Changing a nanobody against YmgB/AriR

The target is the Enterobacter biofilm development protein YmgB/AriR: MENNAALPSHSYQNHLYALEAEKQIISDITRELRKIKSFVTNKDIILALIHCIEQEKDALRNDIYRRALEQVVQRTPDDI

The starting nanobody, numbered sequentially rather than by an antibody scheme, is: QVQLQESGGGLVQAGGSLRLSCAGSGRTFSVDFRAWFRQAPGKEREFVSSIVLDDGSTVYRDSVKGRFTIARDNAANAVYLQMNSLKPEDTAVYYCAAMDFDLDRLYWGQGTQVTVSS

Predicted structure:
Amino acid sequence: MENNAALPSHSYQNHLYALEAEKQIISDITRELRKIKSFVTNKDIILALIHCIEQEKDALRNDIYRRALEQVVQRTPDDI
Amino acid sequence: QVQLQESGGGLVQAGGSLRLSCAGSGRTFSVDFRAWFRQAPGKEREFVSSIVLDDGSTVYRDSVKGRFTIARDNAANAVYLQMNSLKPEDTAVYYCAAMDFDLDRLYWGQGTQVTVSS
Repeated sequence: MENNAALPSHSYQNHLYALEAEKQIISDITRELRKIKSFVTNKDIILALIHCIEQEKDALRNDIYRRALEQVVQRTPDDI
Repeated sequence: QVQLQESGGGLVQAGGSLRLSCAGSGRTFSVDFRAWFRQAPGKEREFVSSIVLDDGSTVYRDSVKGRFTIARDNAANAVYLQMNSLKPEDTAVYYCAAMDFDLDRLYWGQGTQVTVSS
């Protein structure tokens, strides 16, 4: 049982939803790109996310796209 | 091999402005992605802004929209971050990042300190 005093139930569920939404968006974009490409790169995903961010008018969904973009950038391996 | 060098940081009063520069060397950046991140003491590094060098498409963190502007100079292999209406909460080390699309690798600069006093 979660500790409601430490993490309000509603806030905790919104956080979990946001994390799943970011992963789902990246997965959906990758799937769509694989329909026309045999190999999908981080460049492809980044460019697609930027287009989504430019088009999305809903503030909540726009924030999820921005967070997905951050995840793709940060998961790219550092040089050294 | 990509090398990034930030400059332009410093101490500024709230409401003031600074312009950060990030000069790159090494591989061609004609289709690369450039970004600014920042890290305040005791916090995780957070995204600030990005630009695609090919078409100039930009993204901003919500809290800096309207105050910060990212710009590119492809001939100079550089990007800039114009920071206006600075607030104490903008105090952080600012890092330039670039993605090398040929190697699928992310490169970081050394960082430049921005301090905004009230």

All structures and effects described here are unverified predictions from a structural model, not measurements.

Round 1. The binder's Val59 rests against target Ile50, Ile53, Arg66 and Leu69, while its Leu106 meets target Val73 and Thr76 and forms backbone hydrogen bonds with Pro77 and Asp79. True or false: leucine in place of Val59, with isoleucine in place of Leu106, strengthens binding over the parent sequence (the best design so far). Prediction: False; binding gets weaker. The variant cannot be placed reliably on the target. Both changes stay hydrophobic, so shape may matter.

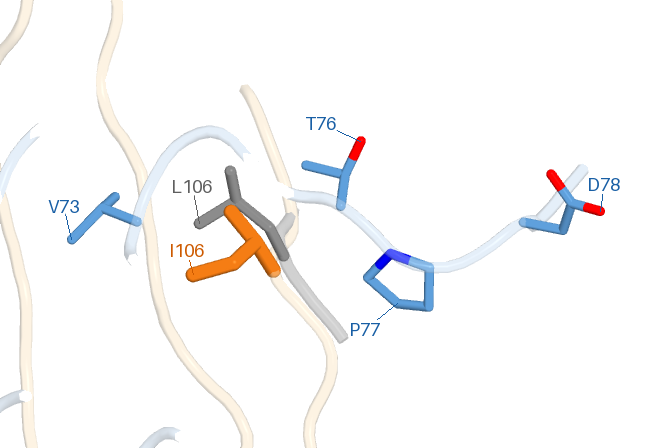
Isoleucine in place of Leu106 near target Val73, Thr76, Pro77 and Asp78, with the old side chain gray, the new one orange and the target blue. In every panel, a dashed line is a polar contact in that particular model; the text goes by what most predictions agree on, which may be fewer bonds.

Round 2. Binder Leu106 and Tyr107 lie along the target's terminal loop, the tyrosine against Asp79. Would a variant with tyrosine in place of Leu106 and glutamate in place of Tyr107 bind less well than the parent sequence? Prediction: Yes, less well. Its position is uncertain, but glutamate could be repelled by target Asp78 and Asp79.

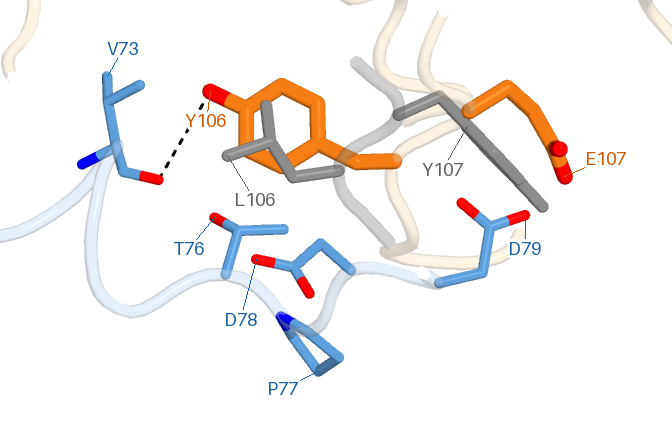
Tyrosine at 106 and glutamate at 107, near target Val73 and Thr76 to Asp79.

Round 3. Binder Phe33 covers target Ile46, Ile50 and Val73, Phe101 leans on target Lys43, and Asp104 hydrogen-bonds to target Asn42. Does isoleucine in place of Phe33, with leucine in place of both Phe101 and Asp104, disrupt association? Prediction: Yes, severely. No dependable binding mode emerges. Losing aromatic surface and a polar partner together may be too costly.

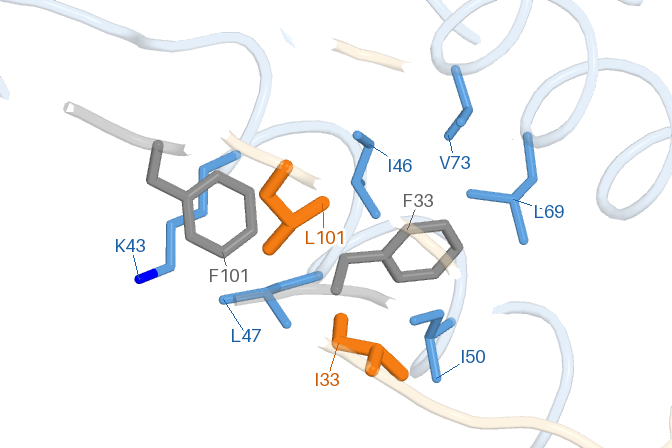
Isoleucine at 33 and leucine at 101, near target Lys43, Ile46, Ile50 and Val73.

Round 4. Binder Phe33 sits on the target's hydrophobic helical face, and Tyr107 touches target Asp79. Is the version with leucine in place of Phe33 and phenylalanine in place of Tyr107 a better binder than the parent sequence? Prediction: No, it is a poorer binder. Its contacts are unresolved; leucine may cover that face less fully than a ring.

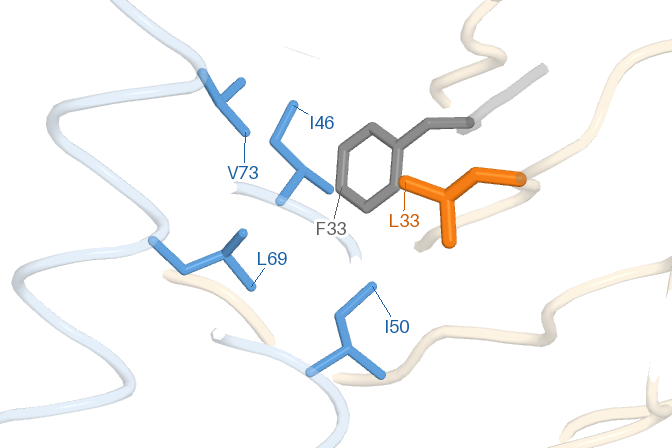
Leucine at 33, near target Ile46, Ile50, Leu69 and Val73.

Round 5. Binder Thr58 only grazes target Glu54, whereas Leu106 nestles against target Val73 and Thr76. True or false: serine in place of Thr58, with phenylalanine in place of Leu106, strengthens binding. Prediction: False; binding weakens. The complex is poorly defined. As with tyrosine earlier, a rigid ring at 106 may fit badly beside the target's loop.

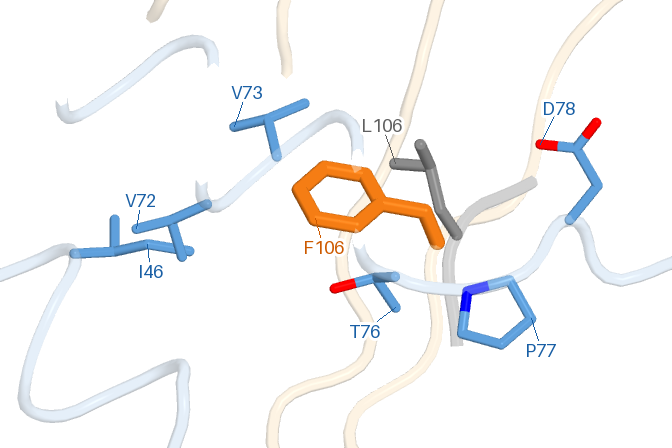
Phenylalanine at 106, near target Val73, Thr76, Pro77 and Asp78.

Round 6. Binder Phe101 and Asp104, both in CDR3, meet target Lys43 and Asn42 respectively. Would a variant with alanine in place of Phe101 and isoleucine in place of Asp104 bind less well than the parent sequence? Prediction: Yes, much less well. It finds no clear placement. Alanine offers little surface, and isoleucine's side chain cannot hydrogen-bond, so either could contribute.

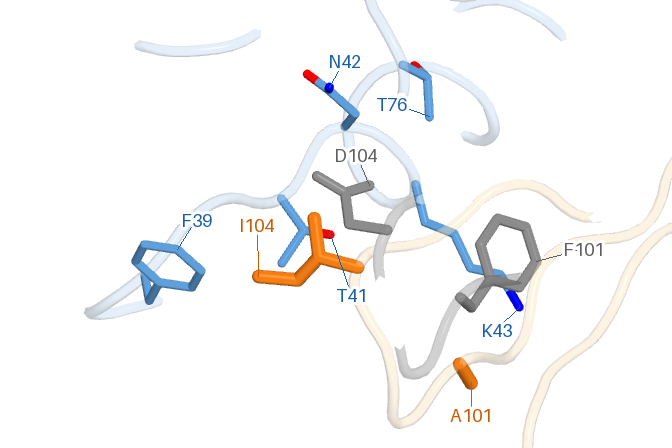
Alanine at 101 and isoleucine at 104, near target Asn42 and Lys43.

Round 7. Binder Ser50 brushes target Leu69, and Met99 lies against target Ile46, Val73 and Thr76. Does phenylalanine in place of Ser50, with glutamine in place of Met99, disrupt association? Prediction: Yes, association is disrupted. With the geometry uncertain, crowding at 50 and a polar amide on a largely hydrophobic patch are both plausible causes.

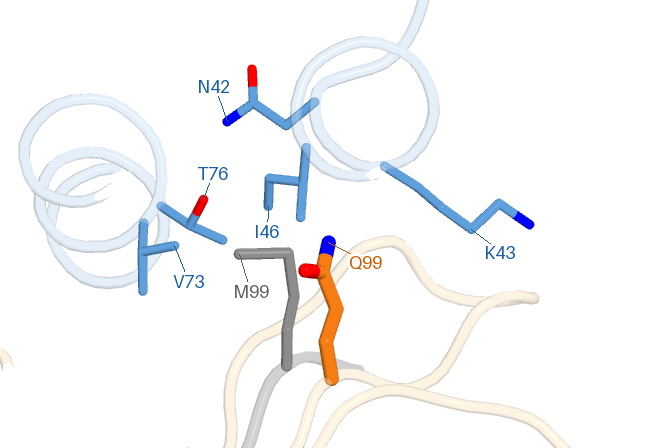
Glutamine at 99, near target Ile46, Val73 and Thr76.

Round 8. Binder Phe33 shields target Ile46, Ile50 and Val73, and the backbone of Leu106 pairs with target Pro77 and Asp79. Is the version with glutamine in place of Phe33 and proline in place of Leu106 the better binder? Prediction: No, it is poorer. No trustworthy arrangement appears. Glutamine is polar for this site, and proline lacks the backbone NH that such pairing probably needs.

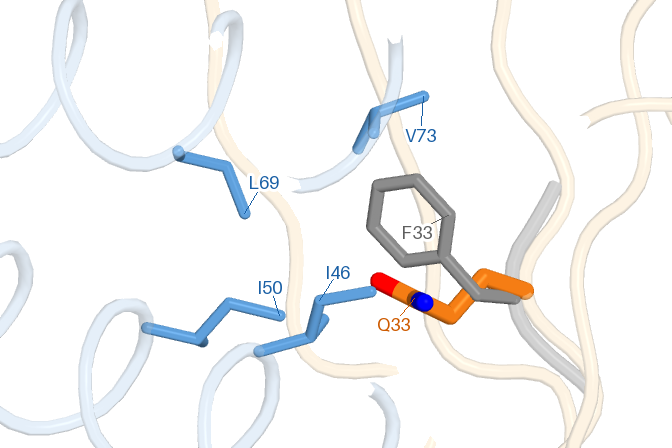
Glutamine at 33, laid onto the parent's pose, near target Ile46, Ile50, Leu69 and Val73.

Round 9. Binder Ser57, in CDR2, hydrogen-bonds to target Glu54, and Leu106 contacts target Val73 and Thr76. True or false: asparagine in place of Ser57, with isoleucine in place of Leu106, strengthens binding. Prediction: False; binding is weaker. The interface is unresolved. Isoleucine at 106 also features in round 1, so its branching near the backbone is a suspect, though never tested alone.

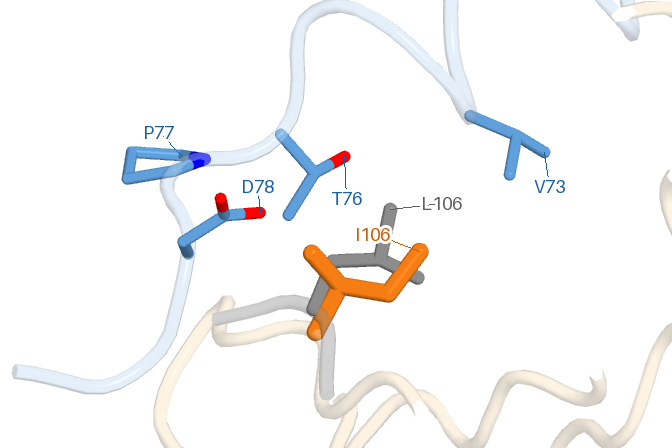
Isoleucine at 106, near target Val73, Thr76, Pro77 and Asp78.

Round 10. Binder Ser57 reaches target Glu54, and Met99 spans target Ile46, Val73 and Thr76. Would a variant with arginine in place of Ser57 and isoleucine in place of Met99 bind less well than the parent sequence? Prediction: No, it would bind much better, and it becomes the parent sequence. Arg57 forms a salt bridge with Glu54 and lies against target Ile50. Ile99 keeps Val73 and Thr76 but leaves Ile46. Binder Arg105 gains contact with target Asp78, while binder Trp108 loses its hydrogen bond there. Arginine's reach and charge seem well suited, though isoleucine may share the credit.

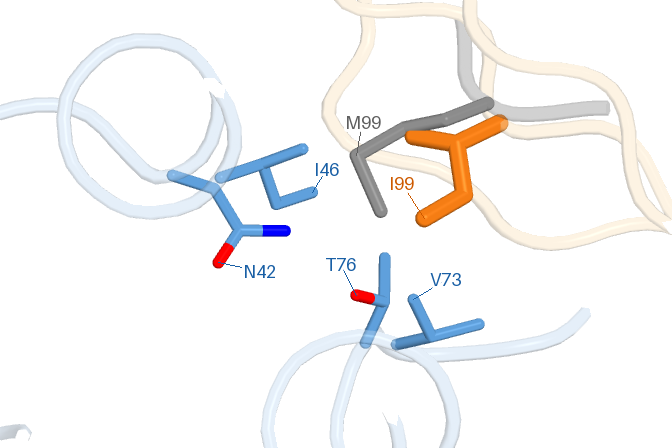
Isoleucine at 99, near target Asn42, Ile46, Val73 and Thr76.

Round 11. Binder Val59 touches target Ile50, Ile53, Arg66 and Leu69, and Leu106 now meets target Val73, Thr76 and Asp78, with a backbone bond to Pro77. Does isoleucine in place of both Val59 and Leu106 disrupt association? Prediction: Yes, severely. Both keep their partners, and Ile106 adds a backbone bond to target Asp79, although binder Arg105 leaves Asp78. These contacts do not explain so large a drop.

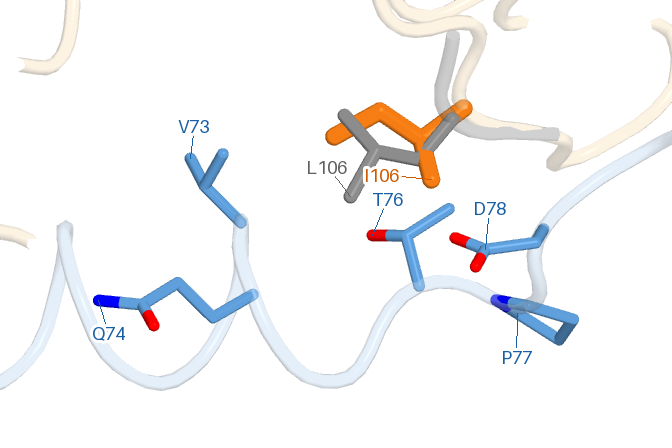
Isoleucine at 106, near target Val73, Gln74 and Thr76 to Asp78.

Round 12. Binder Ser50 skims target Leu69, while Arg57 engages target Ile50 and Glu54. Is the version with glycine in place of Ser50 and tyrosine in place of Arg57 a better binder than the parent sequence? Prediction: No, it is far poorer. Its placement is unreliable. Tyrosine cannot supply the salt bridge, and glycine may loosen the binder's strand.

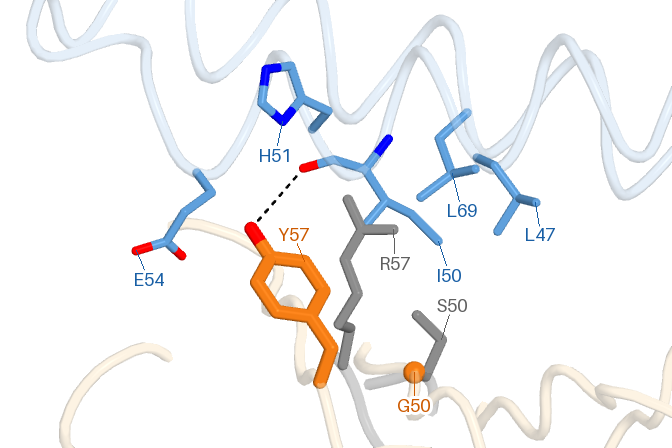
Glycine at 50 and tyrosine at 57, near target Ile50, Glu54 and Leu69.

Round 13. Binder Phe101 rests on target Lys43 and Ile46, and Leu106 on target Val73, Thr76 and Asp78. True or false: tryptophan in place of Phe101, with lysine in place of Leu106, strengthens binding. Prediction: False; binding is essentially unchanged, and the parent sequence stays. Trp101 keeps the same partners. Lys106 adds a salt bridge to Asp78 and hydrogen bonds to the backbone of target Gln74, Thr76 and Asp79. At Asp78, binder Trp108 regains its bond and Arg105 loses contact. The changes may offset each other, or both may be neutral.

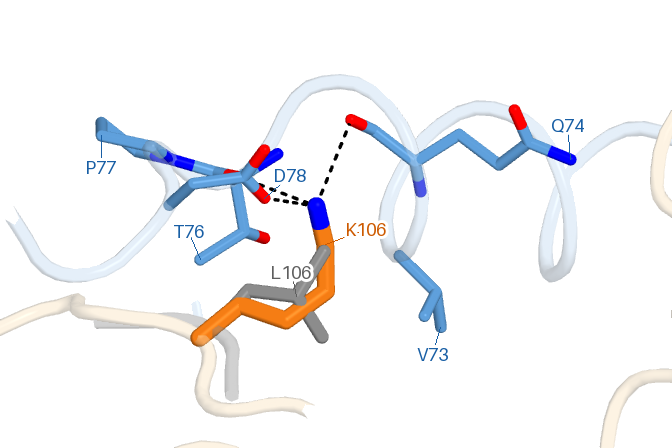
Lysine at 106, near target Val73, Gln74 and Thr76 to Asp78.

Round 14. Binder Val59 sits among target Ile50, Ile53, Arg66 and Leu69, and Phe101 covers target Lys43 and Ile46. Would a variant with leucine in place of Val59 and glutamine in place of Phe101 bind less well? Prediction: Yes, much less well. No settled complex emerges. Position 59 may lack room for more than valine, and 101 may need a ring.

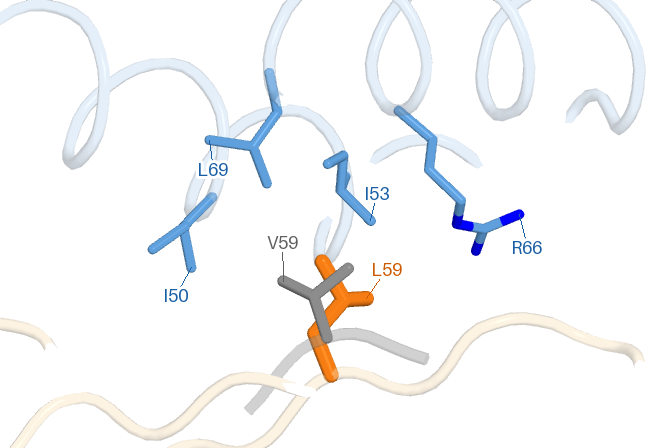
Leucine at 59, near target Ile50, Ile53, Arg66 and Leu69.

Round 15. Binder Arg34 and Asp55 make no lasting target contact, while Asp104 hydrogen-bonds to target Asn42. Does methionine in place of Arg34, with serine in place of Asp55 and asparagine in place of Asp104, disrupt association? Prediction: No, association is promoted, and all three changes enter the parent sequence. Asn104 keeps the bond, Met34 and Ser55 still lack steady contacts, and the backbone of binder Tyr60 gains a hydrogen bond to target Arg66. Shedding negative charge near an acidic surface may help, but the cause is unclear.

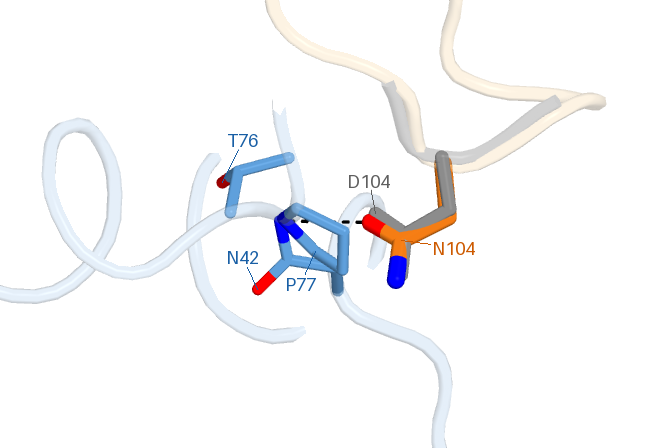
Asparagine at 104, near target Asn42, Thr76 and Pro77.

Round 16. Binder Leu106 now touches target Thr76 and Asp78 and bonds to the backbone of Pro77, while Tyr107 has no persistent partner. Is the version with lysine in place of Leu106 and alanine in place of Tyr107 the better binder? Prediction: Yes, and it becomes the parent sequence. Lys106 lies along target Val73, Gln74 and Thr76, forms a salt bridge with Asp78, and adds hydrogen bonds to the backbone of Thr76 and Asp79. Ala107 makes no steady contact, but binder Phe29 and Arg105 reach Asp79, and Arg105 also meets Pro77. Lysine seems to suit this acidic loop, though round 13 suggests that the gain depends on accompanying changes.

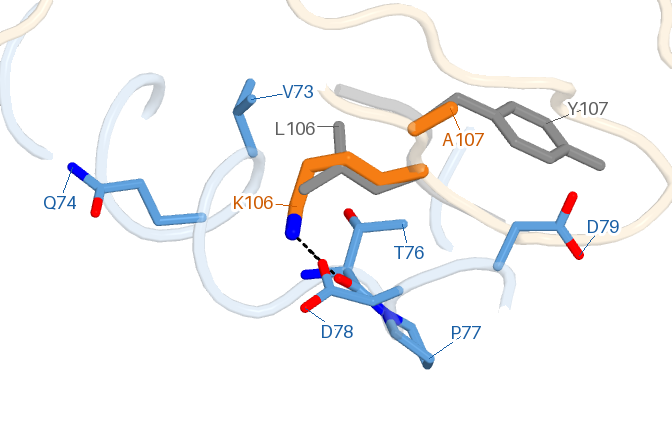
Lysine at 106 and alanine at 107, near target Val73, Gln74 and Thr76 to Asp79.

Round 17. Binder Ile99 presses on target Val73 and Thr76, and Phe101 on target Lys43 and Ile46. True or false: valine in place of Ile99, with threonine in place of Phe101, strengthens binding. Prediction: False; binding gets much weaker. Val99 scarcely reaches its partners, Thr101 loses Ile46, and binder Lys106 leaves Val73. A new salt bridge from binder Asp32 to Lys43 apparently cannot make up for the thinner hydrophobic contact.

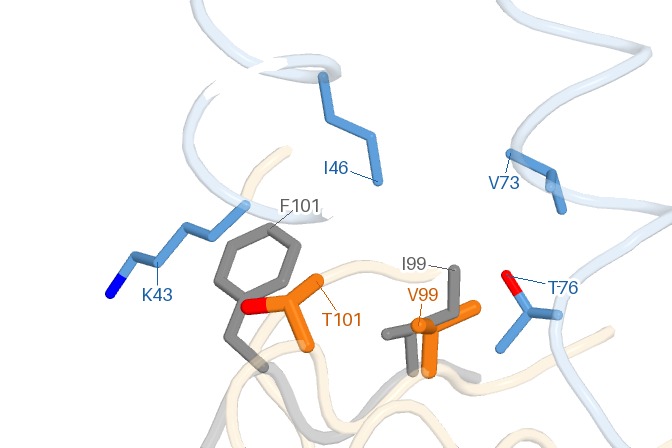
Valine at 99 and threonine at 101, near target Lys43, Ile46, Val73 and Thr76.

Round 18. Binder Phe101 contacts target Lys43 and Ile46, and Arg105 contacts target Pro77 and Asp79. Would a variant with threonine in place of Phe101 and phenylalanine in place of Arg105 bind less well than the parent sequence? Prediction: Yes, far less well. Thr101 retains only Lys43, and Phe105 only Asp79. Other contacts shift, with binder Phe33 gaining target Leu69 and binder Tyr60 losing its bond to Arg66. Uncovering Ile46 and removing a positive charge near the acidic loop may both hurt.

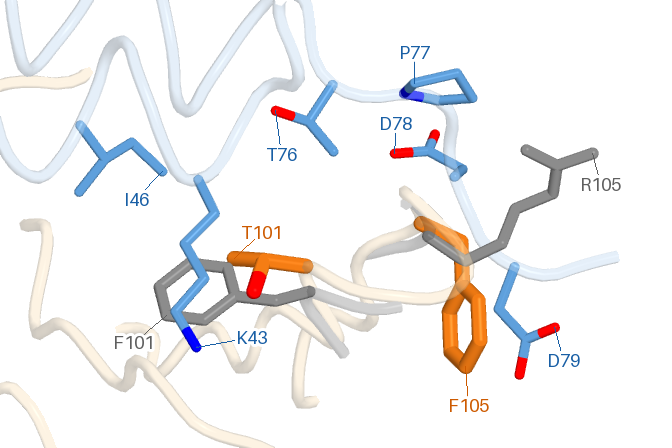
Threonine at 101 and phenylalanine at 105, near target Lys43, Ile46, Pro77 and Asp79.

Round 19. Binder Asp32 has no steady partner, whereas Lys106 runs along target Val73, Gln74 and Thr76 to pair with Asp78. Does alanine in place of Asp32, with serine in place of Lys106, disrupt association? Prediction: Yes, severely. Ala32 has no steady partner either. Ser106 keeps Thr76 and the backbone bonds but loses Val73, Gln74 and the salt bridge. Binder Phe37 also leaves Val73 and Gln74, while the binder's N-terminus picks up target Asp79. Serine is probably too short for this site.

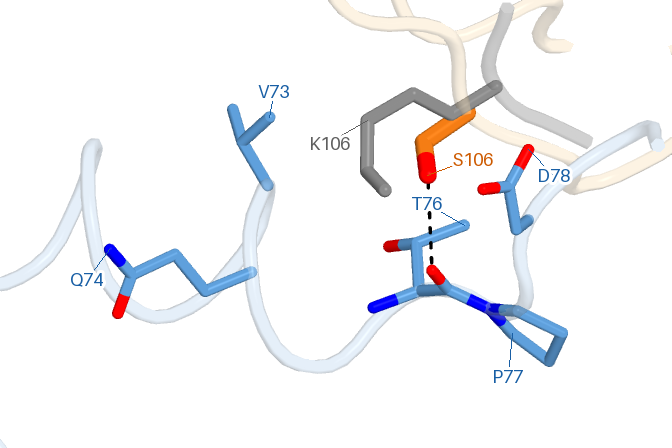
Serine at 106, near target Val73, Gln74 and Thr76 to Asp78.

The best design overall comes from round 16. It carries Met34, Ser55, Arg57, Ile99, Asn104, Lys106 and Ala107, has a confidently modelled interface, and is predicted to bind far better than the starting nanobody.

Its sequence is: QVQLQESGGGLVQAGGSLRLSCAGSGRTFSVDFMAWFRQAPGKEREFVSSIVLDSGRTVYRDSVKGRFTIARDNAANAVYLQMNSLKPEDTAVYYCAAIDFDLNRKAWGQGTQVTVSS

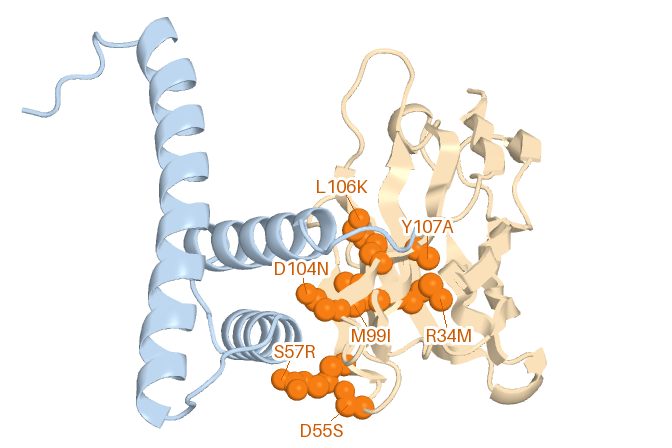
The whole final complex, with the target pale blue, the binder pale orange and side chains that differ from the start as orange spheres.

What does this target want from a binder? The predictions favor hydrophobic cover for its helices: binder Phe33 on target Ile46 and Val73, a compact Val59 among target Ile53, Arg66 and Leu69, Ile99 on target Val73 and Thr76, and an aromatic ring at 101 over target Lys43 and Ile46. Framework residues Phe37, Phe47 and Asp62 add contacts with target Gln74, Glu70 and Arg66 respectively.

Around that core, they favor long, positive side chains facing acidic residues: binder Arg57 at target Glu54, Lys106 at target Asp78 and Arg105 beside target Asp79. Position 104 appears to need a polar partner for target Asn42, and the backbone at 106 should stay free to pair with the target's loop.

The predictions disfavor losing the rings at 33 or 101, enlarging 59, putting valine or glutamine at 99, making 104 hydrophobic, and placing isoleucine, proline, serine or an aromatic residue at 106. Every round combines changes, so these preferences for individual positions remain inferences.